# Side-chain recognition between a nanobody and an ATPase F subunit

The target is the F subunit of a vacuolar H+-transporting two-sector ATPase from Pseudomonadota.

Target sequence: MQAVAFIGDELSATGFRLAGAAVFIVPPSEAGEALETARAESELVLIAAAHARTVSADLLDEALRSVRPLTVVVEDVLSRQPPPDLELEMRRALGVEIA

Starting nanobody, numbered sequentially along the chain: QVQLVESGGGPVEAGGSLRLSCAASGRTARIRFMAWFRQAPGKEREFLSVLDWKKDTTSIADSVKGRFTMSRDPAKITVYLQMNGLKPEDTAVYYCAATTIFFSPKGVTPSWFDDWGQGTQVTVSS

Predicted starting complex, target first:
């Protein structure tokens, strides 16, 4: 039984891996199977939002209501926001007025 | 840290067989996958096979399917690569690797593996 598992993509997983979590790097289409496996092996399961969106409603509801293991949906690192330089460069390239 | 030691390499004639082994020691309790890779001179490291230590399931690269088989000794933290029908193009250094990461067996990449053996040379003569 592992203390913490994280399910997500490669970039999101890097920080959790360094912090000692058992890491599941899978495409979102395989998130349901990963969630079932992680719930059987861990006391706390963290799942990236993009991956949680592909899990069947029944499985996700069961996971979120369970006290043991506890399951929490976390924000994806990749979807948080673009780097500030990239956003400014895109606006400049497209000719959009910068407020 | 996990220490990995490969053995069983050496010269072999085309059509022959070899069995490689890889023994893991150190902090092995969290190993999820063990894998075999090879690297021929001037080429990038090529994935051959991976074993899920908890589920005892294996996946084999298409390039060697039917010729190579991966297995483990459940009493030890040891995996094997049985290589049959060897060809001169199988000449390479064969590496054992281990990781704590779970991943889909499609697209297995060396960057997912933190612990590597020093490699064992397999040389297939014609």
């Amino acid at each position: 039984m592992q203390a913490v598992a994280f399910i997500g993509d490669e970039l999101s997983a890097t920080g959790f891996r360094l912090a000692g979590a058992a890491v599941f790097i899978v495409p979102p289409s395989e998130a349901g199977e990963a969630l079932e496996t992680a719930r059987a092996e861990s006391e706390l399961v963290l799942i990236a939002a993009a991956h949680a969106r592909t899990v069947s409603a029944d499985l996700l509801d069961e996971a979120l209501r369970s006290v043991r293991p506890l399951t929490v949906v976390v924000e994806d690192v990749l979807s948080r926001q673009p780097p500030p330089d990239l956003e400014l460069e895109m606006r400049r390239a497209l000719g959009v007025e910068i407020a | 840290q996990v220490q990995l030691v490969e053995s069983g390499g050496g010269p072999v004639e085309a059509g022959g067989s070899l069995r490689l082994s890889c023994a893991a020691s150190g902090r092995t309790a969290r190993i999820r996958f063990m894998a075999w890779f090879r690297q021929a001179p001037g080429k990038e490291r090529e994935f051959l096979s991976v074993l899920d230590w908890k589920k005892d399931t294996t996946s084999i690269a298409d390039s060697v399917k039917g010729r190579f088989t991966m297995s483990r000794d459940p009493a030890k933290i040891t995996v094997y690569l049985q290589m049959n029908g060897l060809k001169p193009e199988d000449t390479a250094v064969y590496y054992c690797a281990a990781t704590t990461i779970f991943f889909s067996p499609k697209g297995v990449t060396p960057s997912w593996f933190d612990d590597w053996g020093q490699g064992t040379q397999v040389t297939v003569s014609s």

All complexes described here were modeled, and every binding outcome is a prediction drawn from those models, not a measurement.

## Round 1: Arg32Phe

Arg32Phe, in CDR1 of the nanobody, was predicted to destabilize the complex relative to the starting design. The arginine had formed a salt bridge with Glu41, on a helix of the target. Phenylalanine has neither a charge nor a hydrogen-bond donor to offer a carboxylate, and the mutant could not be placed reliably on the target. The starting sequence remained the working design.

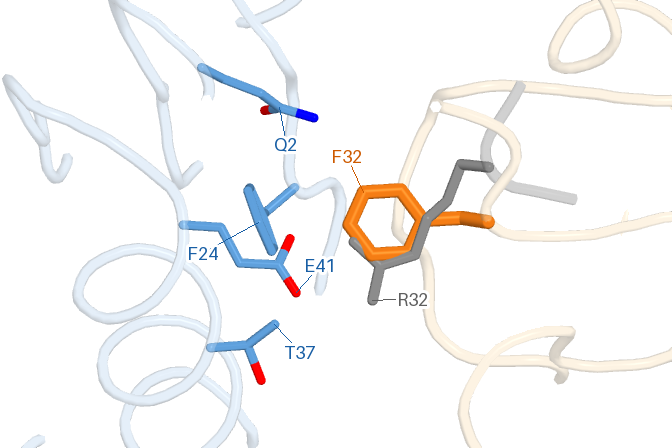
Arg32Phe is shown with target Gln2, Phe24, Thr37 and Glu41, with the old side chain in gray, the new one in orange and the target's residues in blue. Dashes in these pictures mark polar contacts in a single prediction; the text follows the consensus of the predictions, so the two can differ.

## Round 2: Phe102Tyr and Thr109Lys

Two CDR3 mutations, Phe102Tyr and Thr109Lys, were together expected to enhance affinity. Tyr102 did what the phenylalanine had done: its backbone hydrogen-bonded to the backbone of target Val23 and Ile25, pairing with a strand, while it packed against Phe24 and Val26. Thr109 had made no lasting contact, whereas the longer, positively charged lysine formed a salt bridge with target Glu10.

The new ion pair was the visible change, but the benefit could not be assigned to either mutation alone. Both entered the working design.

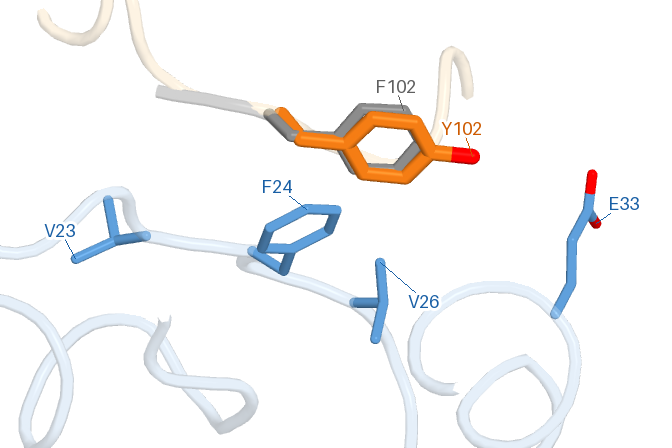
Phe102Tyr is shown beside target Val23, Phe24, Val26 and Glu33.

## Round 3: Trp112His

The predicted effect of Trp112His, in CDR3, was positive. Tryptophan had packed against target Glu10 and hydrogen-bonded to it, while the smaller histidine made no persistent contact. Three salt bridges also disappeared, those from nanobody Lys54, Lys55 and Lys109 to target Glu41, Glu33 and Glu10, respectively.

These losses did not explain the improvement, though they suggested that the lysine pairings were dispensable. His112 was carried forward.

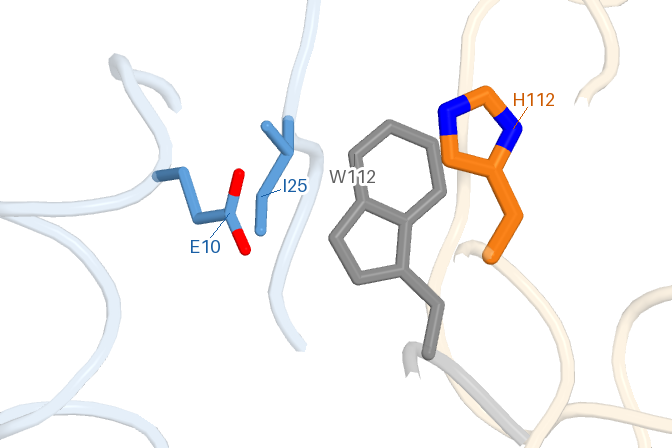
Trp112His is shown with target Glu10 and Ile25.

## Round 4: Phe103Ile

Phe103Ile, also in CDR3, was predicted to be damaging. The phenylalanine had rested against Ile25 in the target's strand, which isoleucine only grazed, and nanobody Ile101 lost its own packing on Ile25 as well. Although both side chains are hydrophobic, the shorter, branched one probably could not cover the surface that the flat ring had reached. The working design kept Phe103.

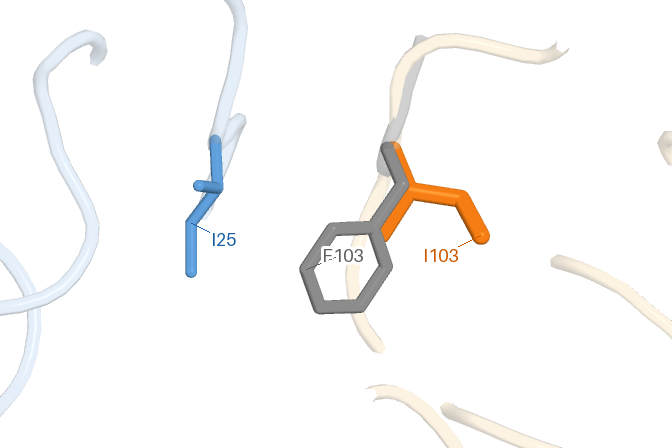
Phe103Ile is shown next to target Ile25.

## Round 5: Ser104Pro and Pro105Arg

Changing neighboring CDR3 residues with Ser104Pro and Pro105Arg was expected to reduce affinity. The serine had hydrogen-bonded to Glu30, in a target loop. Proline packed against target Val26, Pro27 and Glu30 but had no donor with which to replace that bond. Position 105 made no stable contact as either proline or arginine.

The lost hydrogen bond was a plausible cause, although shifting a proline along the loop could also have altered its shape, and the two mutations were not separated. Neither was retained.

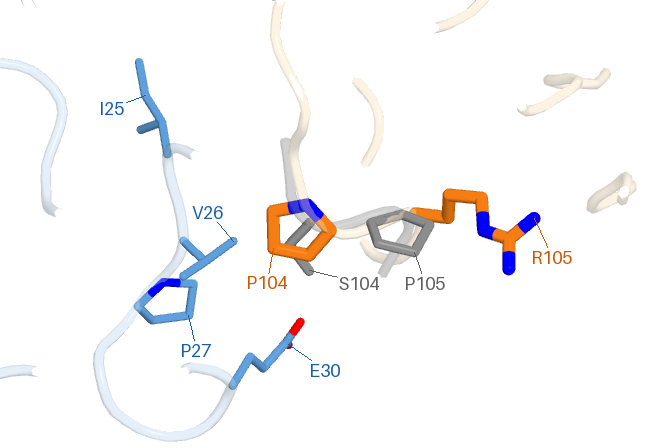
Ser104Pro and Pro105Arg are shown with target Ile25, Val26, Pro27 and Glu30.

## Round 6: Thr100Ser

Thr100Ser, in CDR3, was predicted to be tolerated, performing about as well as the working design. Threonine had made only glancing contact with Arg17, on a target helix, and serine formed a hydrogen bond to it. A neutral hydroxyl competes with water for such a partner, which may be why the added bond brought no clear gain. Thr100 stayed in place.

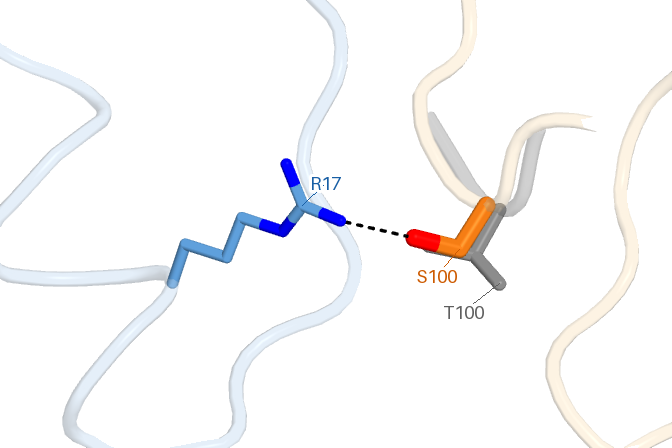
Thr100Ser is shown with target Arg17.

## Round 7: Ser104Val

For the CDR3 mutation Ser104Val, the predicted effect was strongly negative. The hydrogen bond to target Glu30 gave way to packing against Glu30 and Glu33. Elsewhere, nanobody Lys54 gained packing on target Glu41 and Tyr102 on target Thr37, while Phe103 lost its hold on Ile25.

This single mutation pointed to the importance of the serine. Valine set a branched hydrocarbon beside two carboxylates, probably shielding them from water without supplying a polar partner. The working design was unchanged.

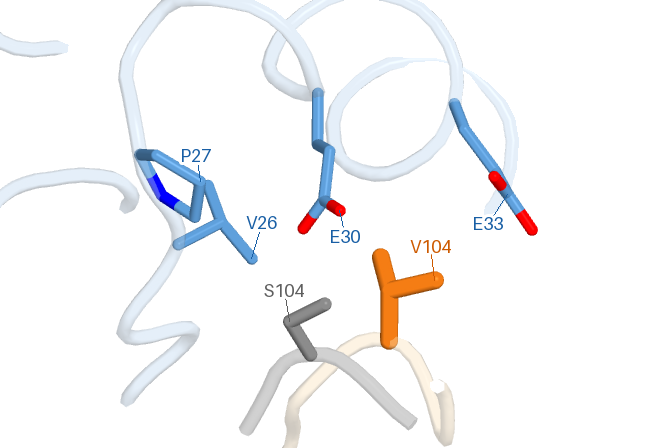
Ser104Val is shown among target Val26, Pro27, Glu30 and Glu33.

## Round 8: Arg32His and Phe103His

Arg32His in CDR1, combined with Phe103His in CDR3, was predicted to destabilize the complex severely. His32 packed on target Phe24, and the salt bridge to Glu41 was gone. His103 still lay against target Ile25, as the phenylalanine had.

Histidine is shorter than arginine and mostly uncharged at neutral pH, so it was an unlikely substitute in an ion pair. A more polar ring against Ile25 may have added to the cost. Both mutations were discarded.

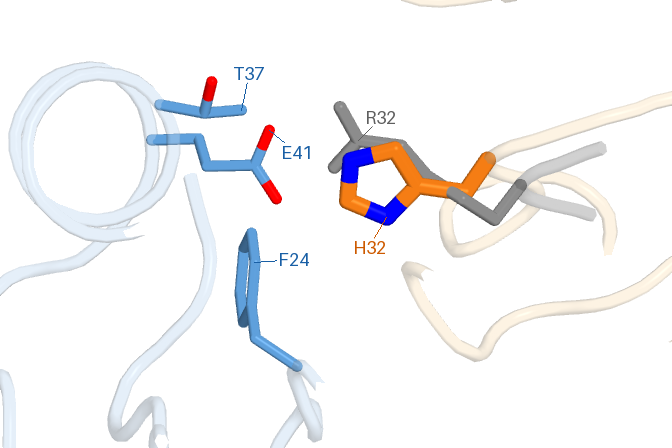
Arg32His is shown with target Phe24, Thr37 and Glu41.

## Round 9: Ile101Leu and Pro105Met

The CDR3 pair Ile101Leu and Pro105Met had a negative predicted effect. Leucine packed on the same target residues as isoleucine, namely Arg17, Val23 and Ile25, and methionine, like proline, found no regular partner. The nanobody even gained a salt bridge from Lys54 to target Glu41 and a backbone hydrogen bond from Ser104 to target Ile25.

Nothing in these contacts accounted for the decline. The working design kept Ile101 and Pro105.

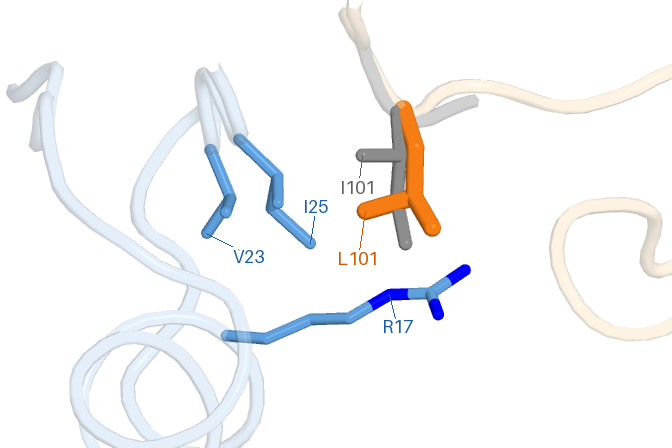
Ile101Leu is shown against target Arg17, Val23 and Ile25.

## Round 10: Ile101Arg and Tyr102Phe

Ile101Arg and Tyr102Phe, both in CDR3, were expected to reduce affinity sharply. Ile101 had packed on target Arg17, Val23 and Ile25, and Tyr102 had paired with the strand, but the double mutant had no dependable binding orientation.

Phenylalanine at 102 had supported the strand pairing in the starting design, so arginine was the likelier cause, though it was not tested alone. It would have brought a positive charge onto a hydrophobic patch beside the target's own Arg17. The pair was dropped.

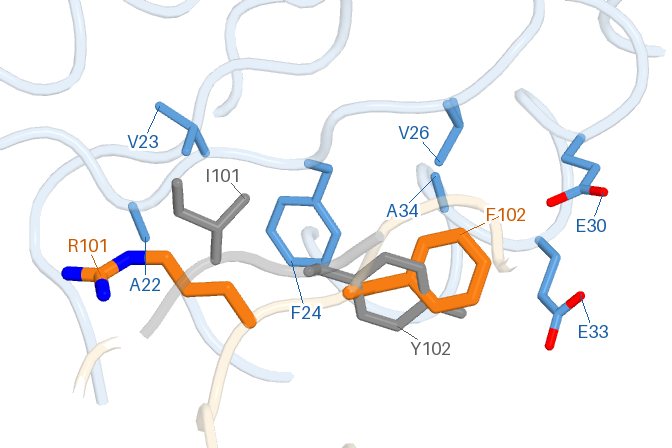
Ile101Arg and Tyr102Phe are shown with target Ala22, Val23, Phe24, Val26, Glu30, Glu33 and Ala34.

## Round 11: Arg32Ala

Arg32Ala, in CDR1, was predicted to be highly damaging. The salt bridge to target Glu41 was removed, and the modeling no longer settled on a trustworthy complex. Alanine adds no bulk, so the result suggested that the trouble at this position lay in losing arginine's charge and reach, and not simply in crowding by a ring. Arg32 was kept.

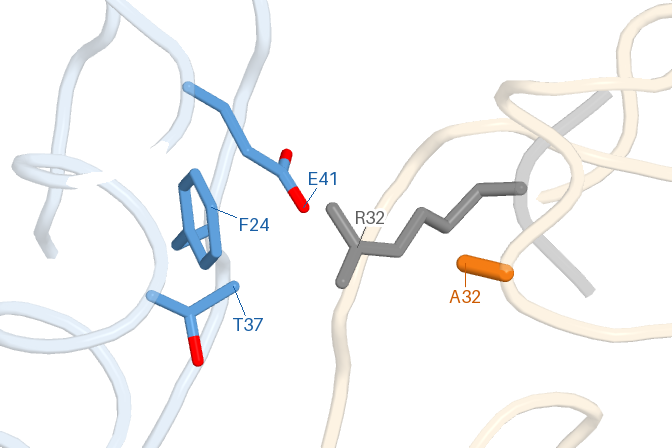
Arg32Ala is shown with target Phe24, Thr37 and Glu41.

## Round 12: Ile101Leu

On its own, the CDR3 mutation Ile101Leu was predicted to destabilize the complex greatly. Leucine still packed on target Arg17 and Val23 but no longer on Ile25. The two isomers differ only in where they branch, and isoleucine's branch near the backbone may suit both this patch and an extended conformation.

Leucine had also been unfavorable in round 9, even with the Ile25 contact intact, so that loss was probably not the whole explanation. The milder decline there hinted that Pro105Met had partly compensated. The working design retained Ile101.

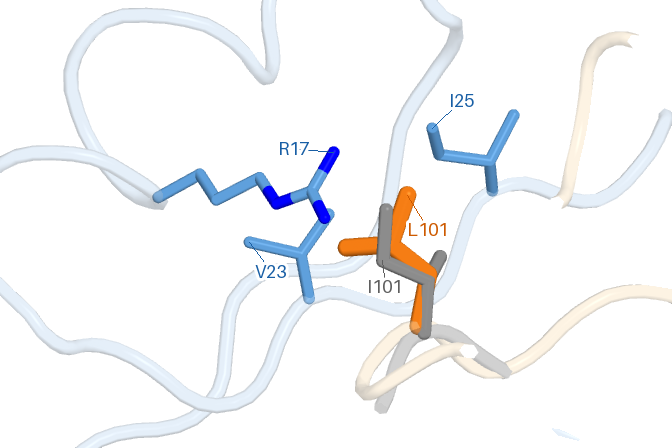
The single mutation Ile101Leu is shown with target Arg17, Val23 and Ile25.

## Round 13: Asp56Gly and Thr100Asp

Asp56Gly in CDR2 and Thr100Asp in CDR3 were jointly predicted to be advantageous. Position 56 had no sustained contact with the target before or after. At position 100, the threonine's faint contact with target Arg17 became a salt bridge.

A carboxylate complements arginine in charge as well as hydrogen bonding, which could explain a gain where serine had given none. A contribution from Gly56, perhaps through loop flexibility or the removal of a negative charge, could not be excluded. Both mutations joined the working design.

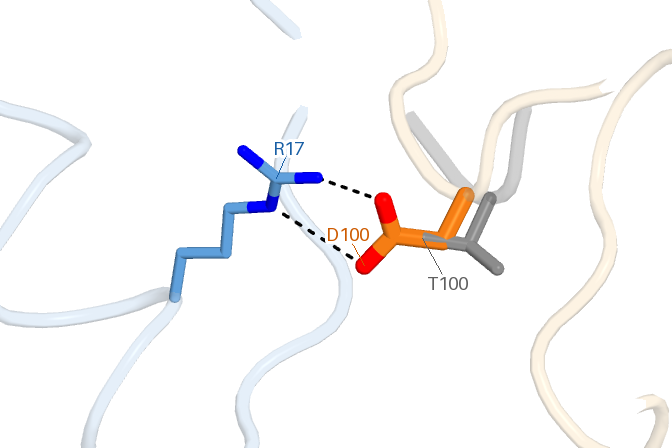
Thr100Asp is shown with target Arg17.

## Round 14: Pro105Leu

Pro105Leu, in CDR3, was predicted to stabilize the complex. Neither residue made lasting contact with the target, so direct interactions offered no explanation. Releasing proline's backbone constraint may have helped the adjacent residues settle against the target. That would fit the hint from methionine, while the earlier arginine result was confounded by Ser104Pro. Leu105 was adopted.

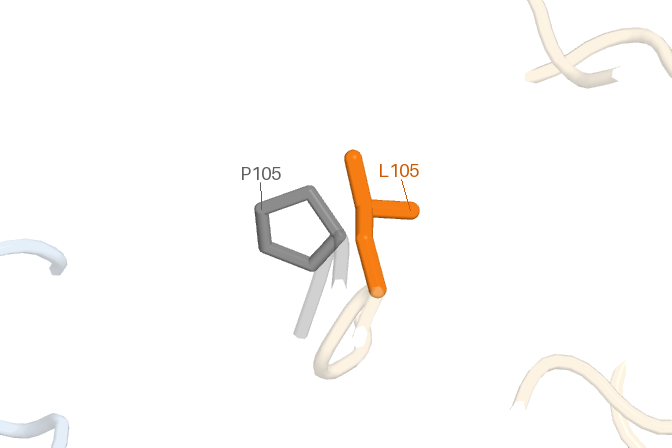
Pro105Leu is shown with no target residue close enough to be drawn.

## Round 15: Arg32Phe and Phe103Ile

Combining Arg32Phe in CDR1 with Phe103Ile in CDR3 had a strongly negative predicted effect. Phe32 packed on target Phe24 in place of the salt bridge to Glu41. In this background, position 103 only brushed target Ile25 and Val26, whichever residue it held.

Nanobody Arg30 exchanged a hydrogen bond to the backbone of target Gly20 for one to Gln2, and Lys55 lost its hydrogen bond and packing with target Thr37. Nanobody Lys54 formed a salt bridge with Glu41 and Tyr102 gained packing on target Ala34, but these evidently did not compensate. Each mutation had been unfavorable alone, and neither was kept.

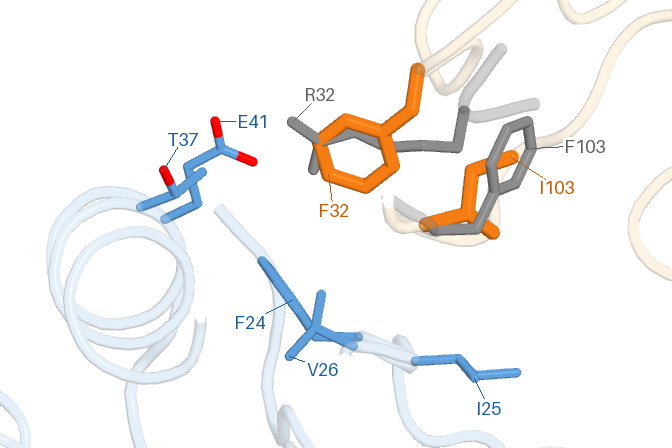
Arg32Phe and Phe103Ile are shown with target Phe24, Ile25, Val26, Thr37 and Glu41.

## Round 16: Arg32Tyr and Ser104Lys

Arg32Tyr in CDR1 and Ser104Lys in CDR3 were expected to reduce affinity by a wide margin. Tyrosine reached target Glu41, but with a neutral hydrogen bond instead of a salt bridge. Lysine replaced serine's hydrogen bond to target Glu30 with salt bridges to Glu30 and Glu33, and packed on Val26 and Glu30. Nanobody Arg30 again lost its bond to target Gly20, and Lys55 its contacts with Thr37.

The new ion pairs may have been too little to offset the loss of Arg32, or lysine may itself have been too large for the site. The working design stood unchanged.

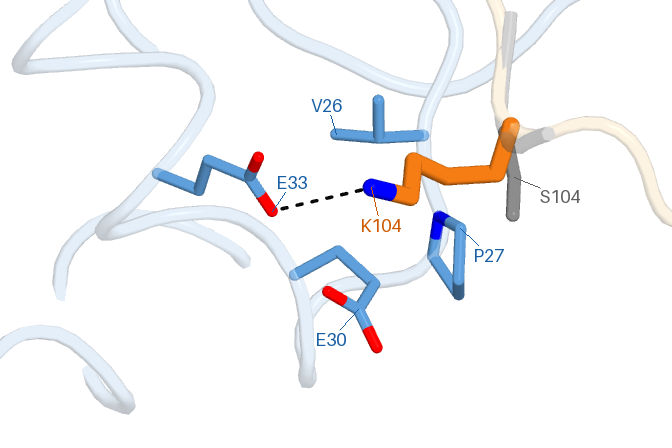
Ser104Lys is shown with target Val26, Pro27, Glu30 and Glu33.

## The resulting design

The best design overall was the one reached in round 14, carrying Asp56Gly, Thr100Asp, Phe102Tyr, Pro105Leu, Thr109Lys and Trp112His. It was predicted to bind far better than the starting nanobody, and its interface was modeled with confidence.

Final sequence: QVQLVESGGGPVEAGGSLRLSCAASGRTARIRFMAWFRQAPGKEREFLSVLDWKKGTTSIADSVKGRFTMSRDPAKITVYLQMNGLKPEDTAVYYCAATDIYFSLKGVKPSHFDDWGQGTQVTVSS

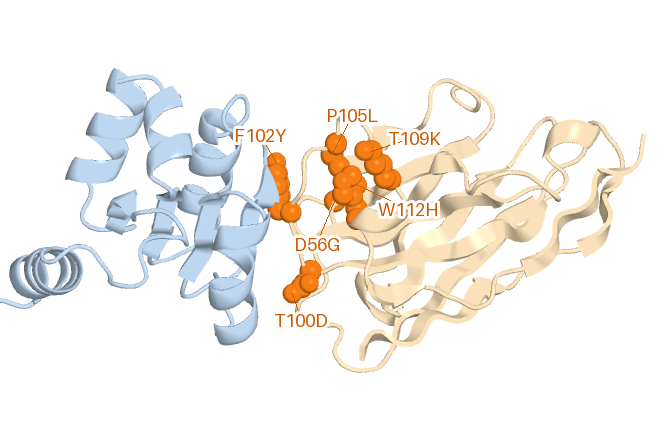
The whole final complex is shown with the target in pale blue, the nanobody in pale orange and the side chains that differ from the start as orange spheres.

## What the target asks of a binder

The predictions favored a CDR3 laid along the target's strand from Val23 to Val26. This called for isoleucine at nanobody position 101, against target Arg17, Val23 and Ile25, and an aromatic residue at 102, packing on Phe24 and Val26 while its backbone paired with the strand. Phenylalanine was preferred at 103, although its contact was marginal in the final model.

Around this core, the models favored specific polar partners: nanobody Arg32 for target Glu41, a small hydrogen-bonding serine at 104 for Glu30, and Asp100 alongside Asp114 for Arg17. Nanobody Arg30 and Lys55 added hydrogen bonds to the target's Gly20 backbone and Thr37, though neither was varied. Leu105 and His112 were favored without any steady contact of their own.

The predictions argued against replacing Arg32, changing Ile101 even to its isomer, exchanging the ring at 103 for isoleucine, or putting a hydrophobic side chain at 104. Extra contacts alone were a poor guide, since several variants gained salt bridges or packing and were still predicted to bind less well.